# Mutations in a nanobody designed against a Mucilaginibacter ABM domain protein

A phenylalanine, next to last in the target chain, marks the site addressed here on an ABM domain-containing protein from Mucilaginibacter. The binder is a 115-residue nanobody. All structures and binding outcomes are computed, not measured.

Target sequence: MTLYEFEALNLNEKADAVWRGAFLADREEDGRRIQLYSLPGCYVEVFYDTEANKIVEFRAFSNTQRLAPYLAQINFI

Starting nanobody: QLQLVESGGGLVQAGGSMRLSCAASRNIFGLTIGWHRQAPGKQRELVAKILLVVTLYADSVKGRFTISRDNTKNTVYLQMNSLKVEDTAVYYCAAIDLRGRREYWGQGTQVTVSS

Structure prediction before any mutation:
């Protein structure tokens, strides 16, 4: 699924596609939790409102440089 | 469970090069893999980490060390160039699985850089 094909999906279709994907990592930004999934042909960020316990937004990308903020927040003990 | 086995360590002269390997017992797709090192009397420190194709290095090794992975062999490498006596340490391979919040560590391989 290309980046553009993902963006054309409706909200339920986007959620289904992410569910079939592979979870890679999460990070925090401005008090929000962001979950990263790998799909065939793109990556998807899932923005989560922890107070409302719901998904706020999906953002898809293909530029692997955007993985760097996730790696930066993964620390070994 | 995941087993990690380091290899490739040994004795090398300053200015030399060495390549470490970390063989994983199963598929490492989606895991973050890191190389750490511990010199005698010092705390263990991060050397480099990799997630998919994205890498991050400690400042002390930037430009000299390269982390890479071969997913077909479930193996991660650390290419070390322009080695210094200060690089002498036991080098550990480690993996973190954020899905299960588990860390896995190898037993380490000794790297000794002589002047």
């Amino acid at each position: 699924m290309t980046l553009y094909e993902f963006e054309a999906l409706n909200l339920n279709e986007k959620a289904d596609a992410v569910w079939r994907g592979a979870f890679l990592a999460d990070r925090e930004e401005d008090g929000r939790r962001i979950q990263l999934y790998s799909l065939p042909g793109c990556y998807v960020e899932v923005f989560y409102d922890t107070e409302a316990n719901k998904i706020v937004e999906f953002r898809a990308f293909s530029n692997t440089q955007r993985l760097a903020p996730y790696l930066a927040q993964i620390n070994f003990i | 469970q995941l087993q990690l086995v380091e290899s490739g360590g040994g004795l090398v002269q300053a200015g030399g090069s060495m390549r470490l390997s970390c063989a994983a017992s199963r598929n490492i797709f989606g895991l973050t893999i890191g190389w750490h090192r511990q010199a005698p009397g010092k705390q263990r420190e991060l050397v480099a980490k990799i997630l998919l194709v994205v890498t991050l290095y400690a400042d002390s090794v930037k430009g000299r060390f390269t982390i890479s992975r071969d997913n077909t062999k479930n193996t991660v490498y650390l290419q070390m160039n322009s080695l210094k006596v200060e690089d002498t340490a036991v080098y550990y391979c480690a993996a973190i699985d954020l899905r299960g919040r588990r860390e896995y560590w190898g037993q380490g391989t000794q790297v000794t850089v002589s002047s």

Numbering is sequential along each chain and follows no antibody scheme. Initially, target Phe76 lies among binder Thr32, His36, Ala94, Ile96, Glu103 and Trp105. Of the binder's three variable loops (CDRs), CDR2 covers the target's helical stretch around Leu71, and CDR3 reaches the strand bearing Phe23 and Ala25. Each variant mutates the binder in the best design so far, and its mutations are carried forward only where stated.

## Leu51Tyr

Leu51 in CDR2 rests against target Leu71. With tyrosine here, predicted binding is much weaker. No reliable bound arrangement emerges, possibly because the larger, more polar ring fits poorly between the aliphatic surfaces.

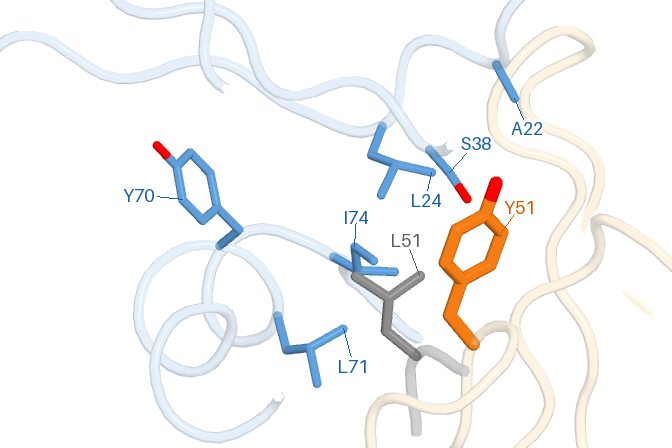
Leu51Tyr near target Leu24, Tyr70, Leu71 and Ile74, with the old side chain gray, the new one orange and target residues blue. The close-ups each come from a single predicted structure, whose polar contacts are dashed; some don't hold up in repeat predictions, and the text doesn't count them.

## Ile50Leu

Ile50 in CDR2 only grazes target Leu71. Exchanging it for its isomer is expected to reduce affinity greatly, and the binder's placement becomes uncertain. So marginal a contact does not explain the loss.

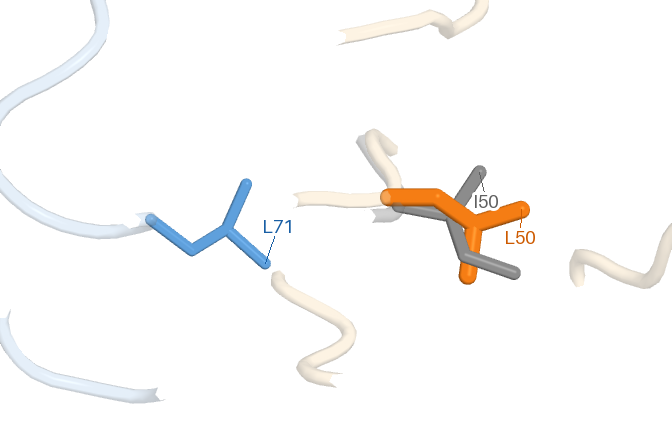
Ile50Leu, overlaid on the earlier design's pose, beside target Leu71.

## Thr55Ile/Ala94Ile

Thr55 in CDR2 scarcely reaches target Leu71, while Ala94 in CDR3 sits against target Phe76. Computed binding goes down sharply, leaving no dependable pose. Isoleucine at 94 may crowd the phenyl ring, although neither mutation is tested alone.

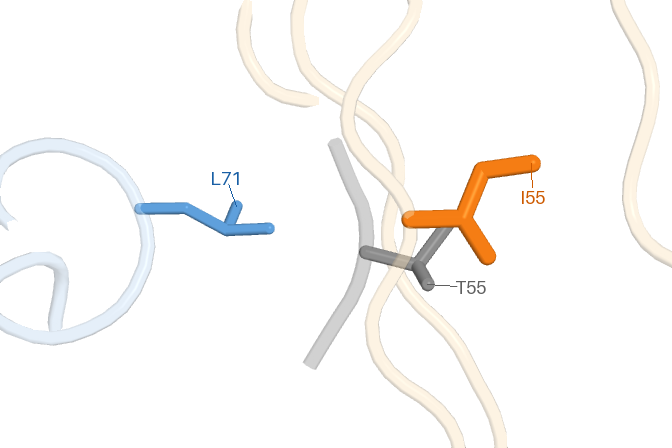
Thr55Ile beside target Leu71.

## Leu56Ile/Ile96Pro

Leu56 in CDR2 contacts target Leu71 and Ala72, and Ile96 in CDR3 contacts target Ile74 and Phe76. Predicted affinity is far lower, and new contacts cannot be assigned. Proline could distort the CDR3 backbone, or the shifted branch at 56 could disturb packing on the helix.

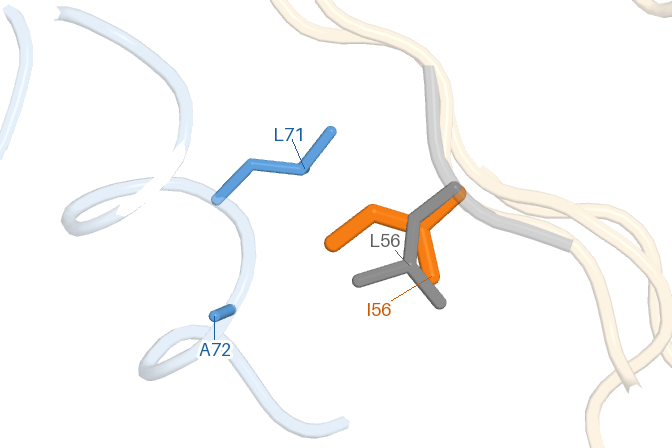
Leu56Ile, superimposed on the earlier pose, with target Leu71 and Ala72.

## Leu51Lys/Val53Ala

In CDR2, Leu51 meets target Leu71 and Val53 meets target Thr64. The modelled interaction gets much weaker, with no well-defined complex. Burying a lysine charge is probably costly, and alanine offers less packing surface. Together with Leu51Tyr, this suggests that position 51 prefers an aliphatic residue.

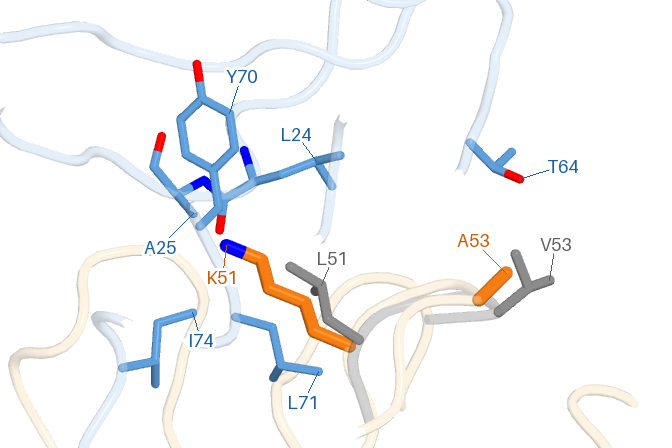
Leu51Lys/Val53Ala, placed on the earlier pose, near target Thr64, Tyr70 and Leu71.

## Thr55Leu/Ala95Trp

Thr55 lies at the edge of target Leu71, and Ala95 in CDR3 at the edge of target Phe76. Enlarging both makes predicted binding far weaker and leaves the pose unresolved. Neither original contact is substantial, so the cause may be crowding within the nanobody.

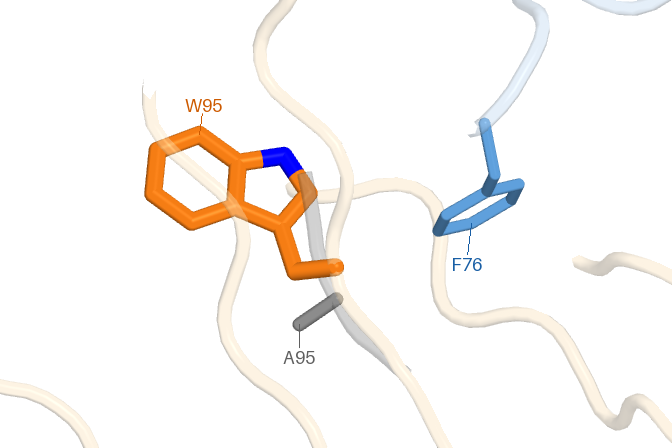
Ala95Trp, overlaid on the earlier pose, with target Phe76.

## Ile96Tyr/Leu98Ser

In CDR3, Ile96 lies against target Ile74 and Phe76, and Leu98 against target Ala25 and Ile74. Predicted affinity is higher, and both mutations are carried forward.

Tyr96 keeps the same partners, while Ser98 trades the leucine's nonpolar contacts for a hydrogen bond to the backbone of target Leu24. An aromatic ring may cover the hydrophobic target tail better, and a small hydroxyl suits an accessible strand backbone. Their contributions cannot be separated.

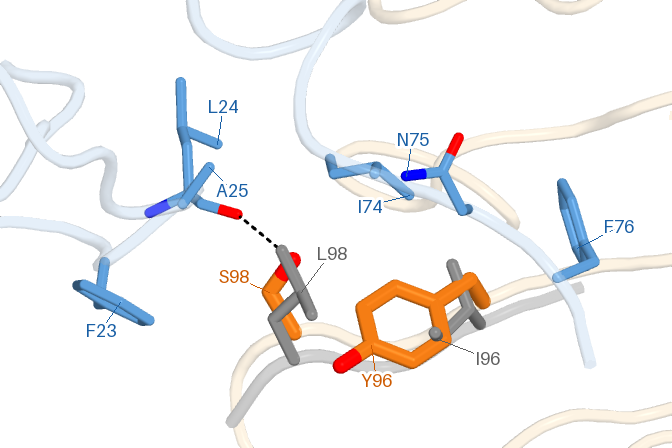
Ile96Tyr/Leu98Ser with target Leu24, Ala25, Ile74 and Phe76.

## Ile50Thr/Val54Ile

Ile50 has little contact with target Leu71, whereas Val54, also in CDR2, nestles among target Leu67, Ala68 and Leu71. Computed binding goes down steeply, and no trustworthy pose remains. Threonine may support the loop less well, or isoleucine may overfill the space against the helix.

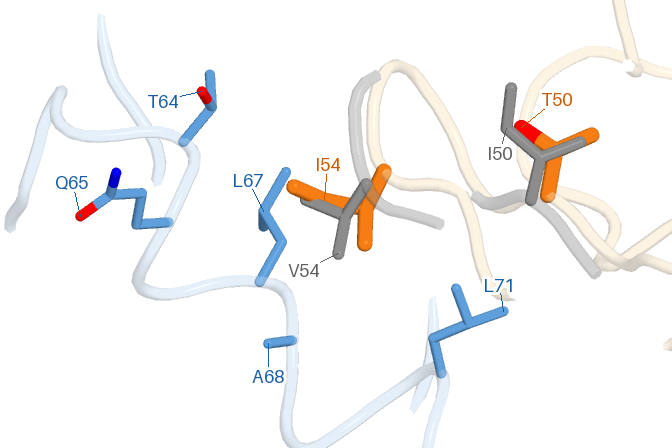
Ile50Thr/Val54Ile near target Leu67, Ala68 and Leu71.

## Ala95Val

Ala95, which just brushes target Phe76, now changes alone. Valine is expected to reduce affinity substantially. The bound geometry is uncertain, but a branched side chain plausibly disturbs the base of CDR3, whose neighbouring residues flank the target ring.

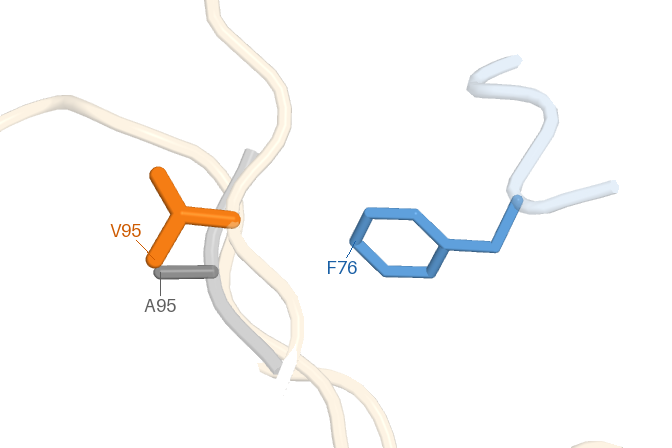
Ala95Val beside target Phe76.

## Val54Tyr

Tyrosine replaces the valine facing target Leu67, Ala68 and Leu71. The modelled interaction becomes far weaker, and the binder cannot be placed reliably. The ring is probably too large for a position so close to the helix.

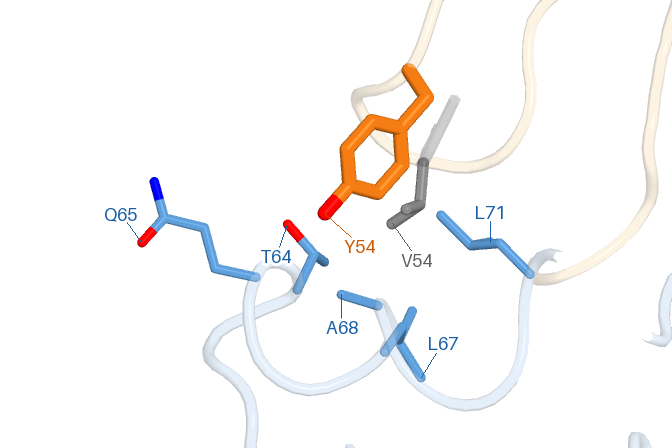
Val54Tyr with target Thr64, Leu67, Ala68 and Leu71.

## Gly30Ala/Leu52Val

Gly30 in CDR1 skims target Leu24, and Leu52 in CDR2 leans on target Tyr43 and Leu67. Predicted binding is much stronger, making this the best design so far.

Ala30 only lightly contacts target Phe23 and Leu24, while Val52 keeps Leu67 and exchanges Tyr43 for Leu24. Binder Phe29 now meets target Ser38, and binder Arg101 approaches the similarly charged target Arg33. Binder Thr32 and Val54 lose target Phe76 and Ala68, respectively, and binder Lys49 loses a hydrogen bond to target Asn75. These mixed changes do not readily explain the gain. Alanine may stiffen CDR1, or the shorter valine may let the loops settle closer to the strands.

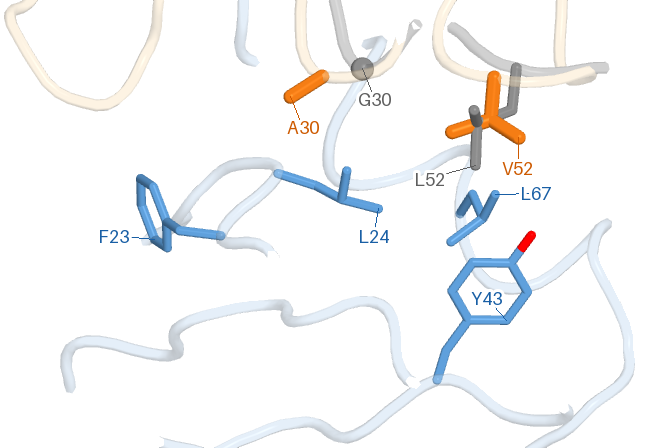
Gly30Ala/Leu52Val with target Phe23, Leu24, Tyr43 and Leu67.

## Phe29Glu/Lys49Phe

Phe29 in CDR1 touches target Ser38. Lys49 in CDR2 lies along target Leu71 and hydrogen-bonds to the backbone of Leu71 and Ile74. With both replaced, predicted affinity is much lower and the complex is poorly defined. Phenylalanine cannot supply the lysine's hydrogen bonds, a likely cost, though the charge at 29 may also contribute.

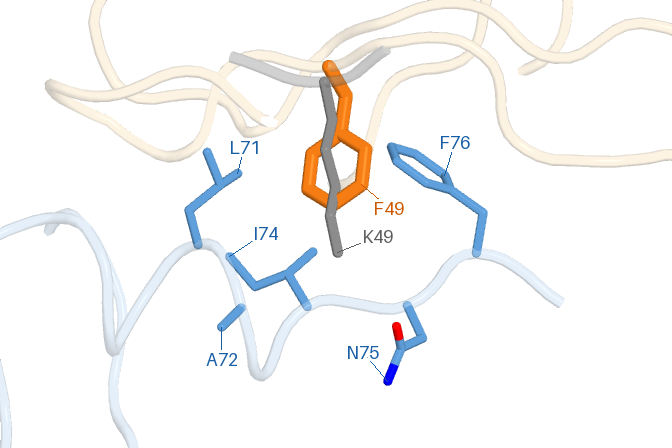
Lys49Phe, superimposed on the earlier pose, near target Leu71, Ile74 and Asn75.

## Ala95Ile/Arg99Trp

Within CDR3, Ala95 is peripheral to target Phe76, and Arg99 rests on target Phe23. Computed binding goes down markedly.

Trp99 retains Phe23, but Ile95 makes no lasting target contact. Binder Ala94 and Trp105 lose target Phe76, and binder Val52 loses target Leu67, although binder Val54 regains target Ala68. Given Ala95Val, bulk at 95 may be disrupting the Phe76 pocket, but an effect of Trp99 cannot be excluded.

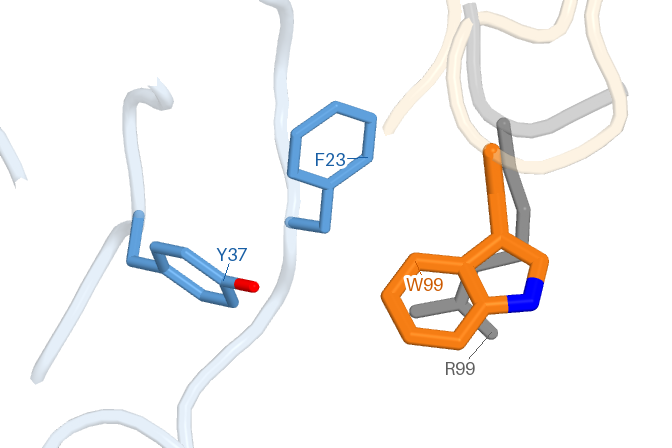
Arg99Trp with target Phe23 and Tyr37.

## Ser98Asp

In the best design so far, Ser98 sits against target Ala25. Aspartate makes predicted binding much weaker, with no credible pose. A carboxylate may be hard to bury here, and target Asp26, next along the strand, could repel it.

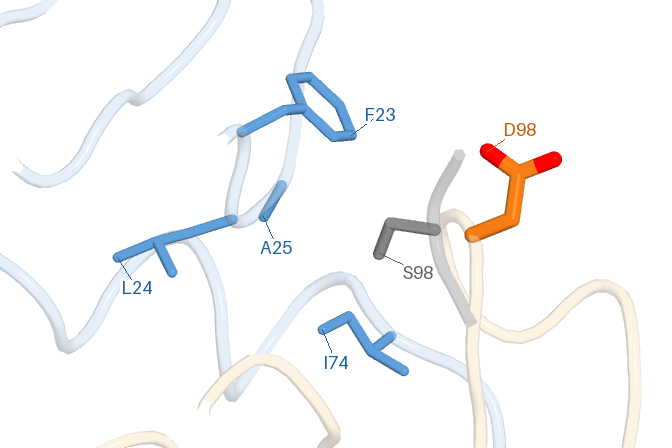
Ser98Asp near target Phe23, Leu24, Ala25 and Ile74.

## Tyr96Leu/Ser98Leu

Tyr96 spans target Ile74 and Phe76, while Ser98 adjoins target Ala25. Leucine at both positions is expected to reduce affinity greatly.

Leu96 keeps only Phe76, and Leu98 again contacts Ala25 and Ile74. Binder Thr32 and Leu56 recover target Phe76 and Ala72, respectively, and binder Arg101 moves away from target Arg33. These seemingly helpful changes do not compensate, which supports the value of the tyrosine and serine as a pair.

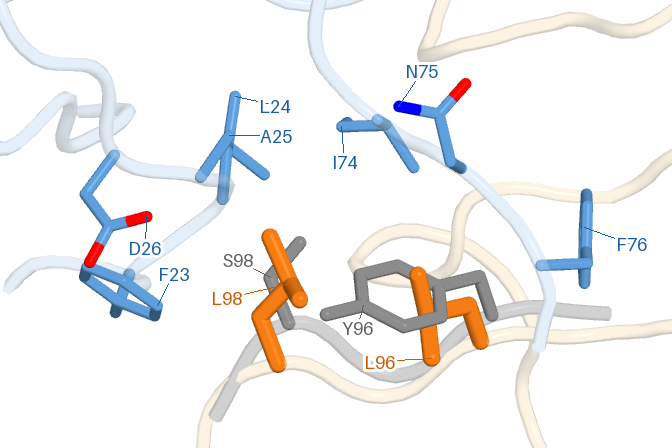
Tyr96Leu/Ser98Leu with target Leu24, Ala25, Ile74 and Phe76.

## Val53Asp

Val53 in CDR2 contacts Thr64 of the target helix. With aspartate, computed binding goes up, and the mutation is kept.

Asp53 preserves the contact and adds a hydrogen bond to Thr64, the likely source of the gain, since valine's side chain cannot form one. Binder Lys49 regains its hydrogen bond to target Asn75. Binder Val54 shifts from target Leu67 to Thr64 and Ala68, and binder Val52 releases target Leu24.

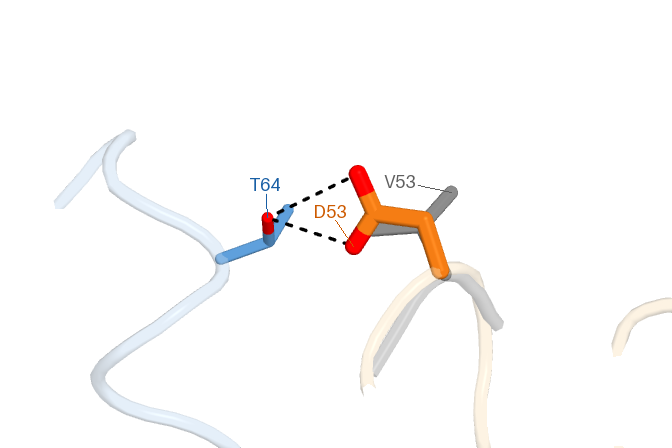
Val53Asp beside target Thr64.

## The resulting design

The best design overall carries Gly30Ala/Leu52Val/Val53Asp/Ile96Tyr/Leu98Ser. Its predicted affinity is far higher than that of the starting nanobody, and its interface is modelled with confidence.

Final sequence: QLQLVESGGGLVQAGGSMRLSCAASRNIFALTIGWHRQAPGKQRELVAKILVDVTLYADSVKGRFTISRDNTKNTVYLQMNSLKVEDTAVYYCAAYDSRGRREYWGQGTQVTVSS

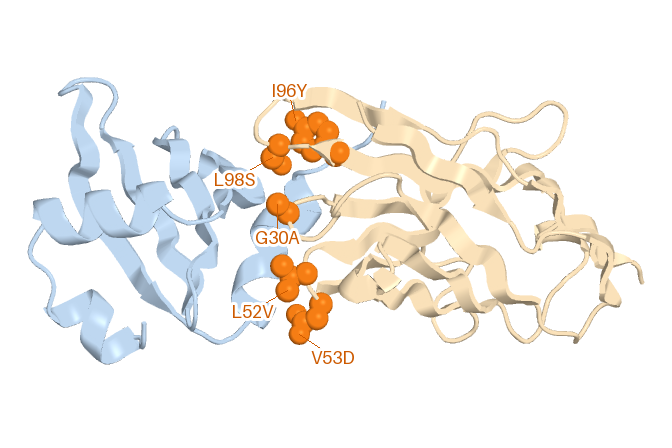
The final complex, with the target pale blue, the binder pale orange and side chains that differ from the start as orange spheres.

## What the target wants from a binder

The predictions favor enclosing target Phe76 with binder His36, Ala94, Tyr96, Glu103 and Trp105, while binder Arg44 and Glu103 hydrogen-bond to the backbone of target Ile77. Along the target strand, they favor a small, neutral Ser98, in combination with aromatic Tyr96, bonding to the Leu24 backbone. Nearby, binder Arg99 covers target Phe23, and binder Arg101 forms a salt bridge with target Asp26.

At the helix, the favored design surrounds target Leu71 with aliphatic Leu51, Val54 and Leu56. Binder Lys49 donates hydrogen bonds to the target backbone, and Asp53 gives target Thr64 a polar partner. Compact Ala30 and Val52 are favored together.

The predictions disfavor extra bulk at binder positions 54 and 95, large polar residues at 51, negative charge at 98 and replacement of Ile50. Ile50 and Ala95 hardly meet the target, yet modest changes to either sharply lower predicted affinity, so little contact does not mean freedom to mutate.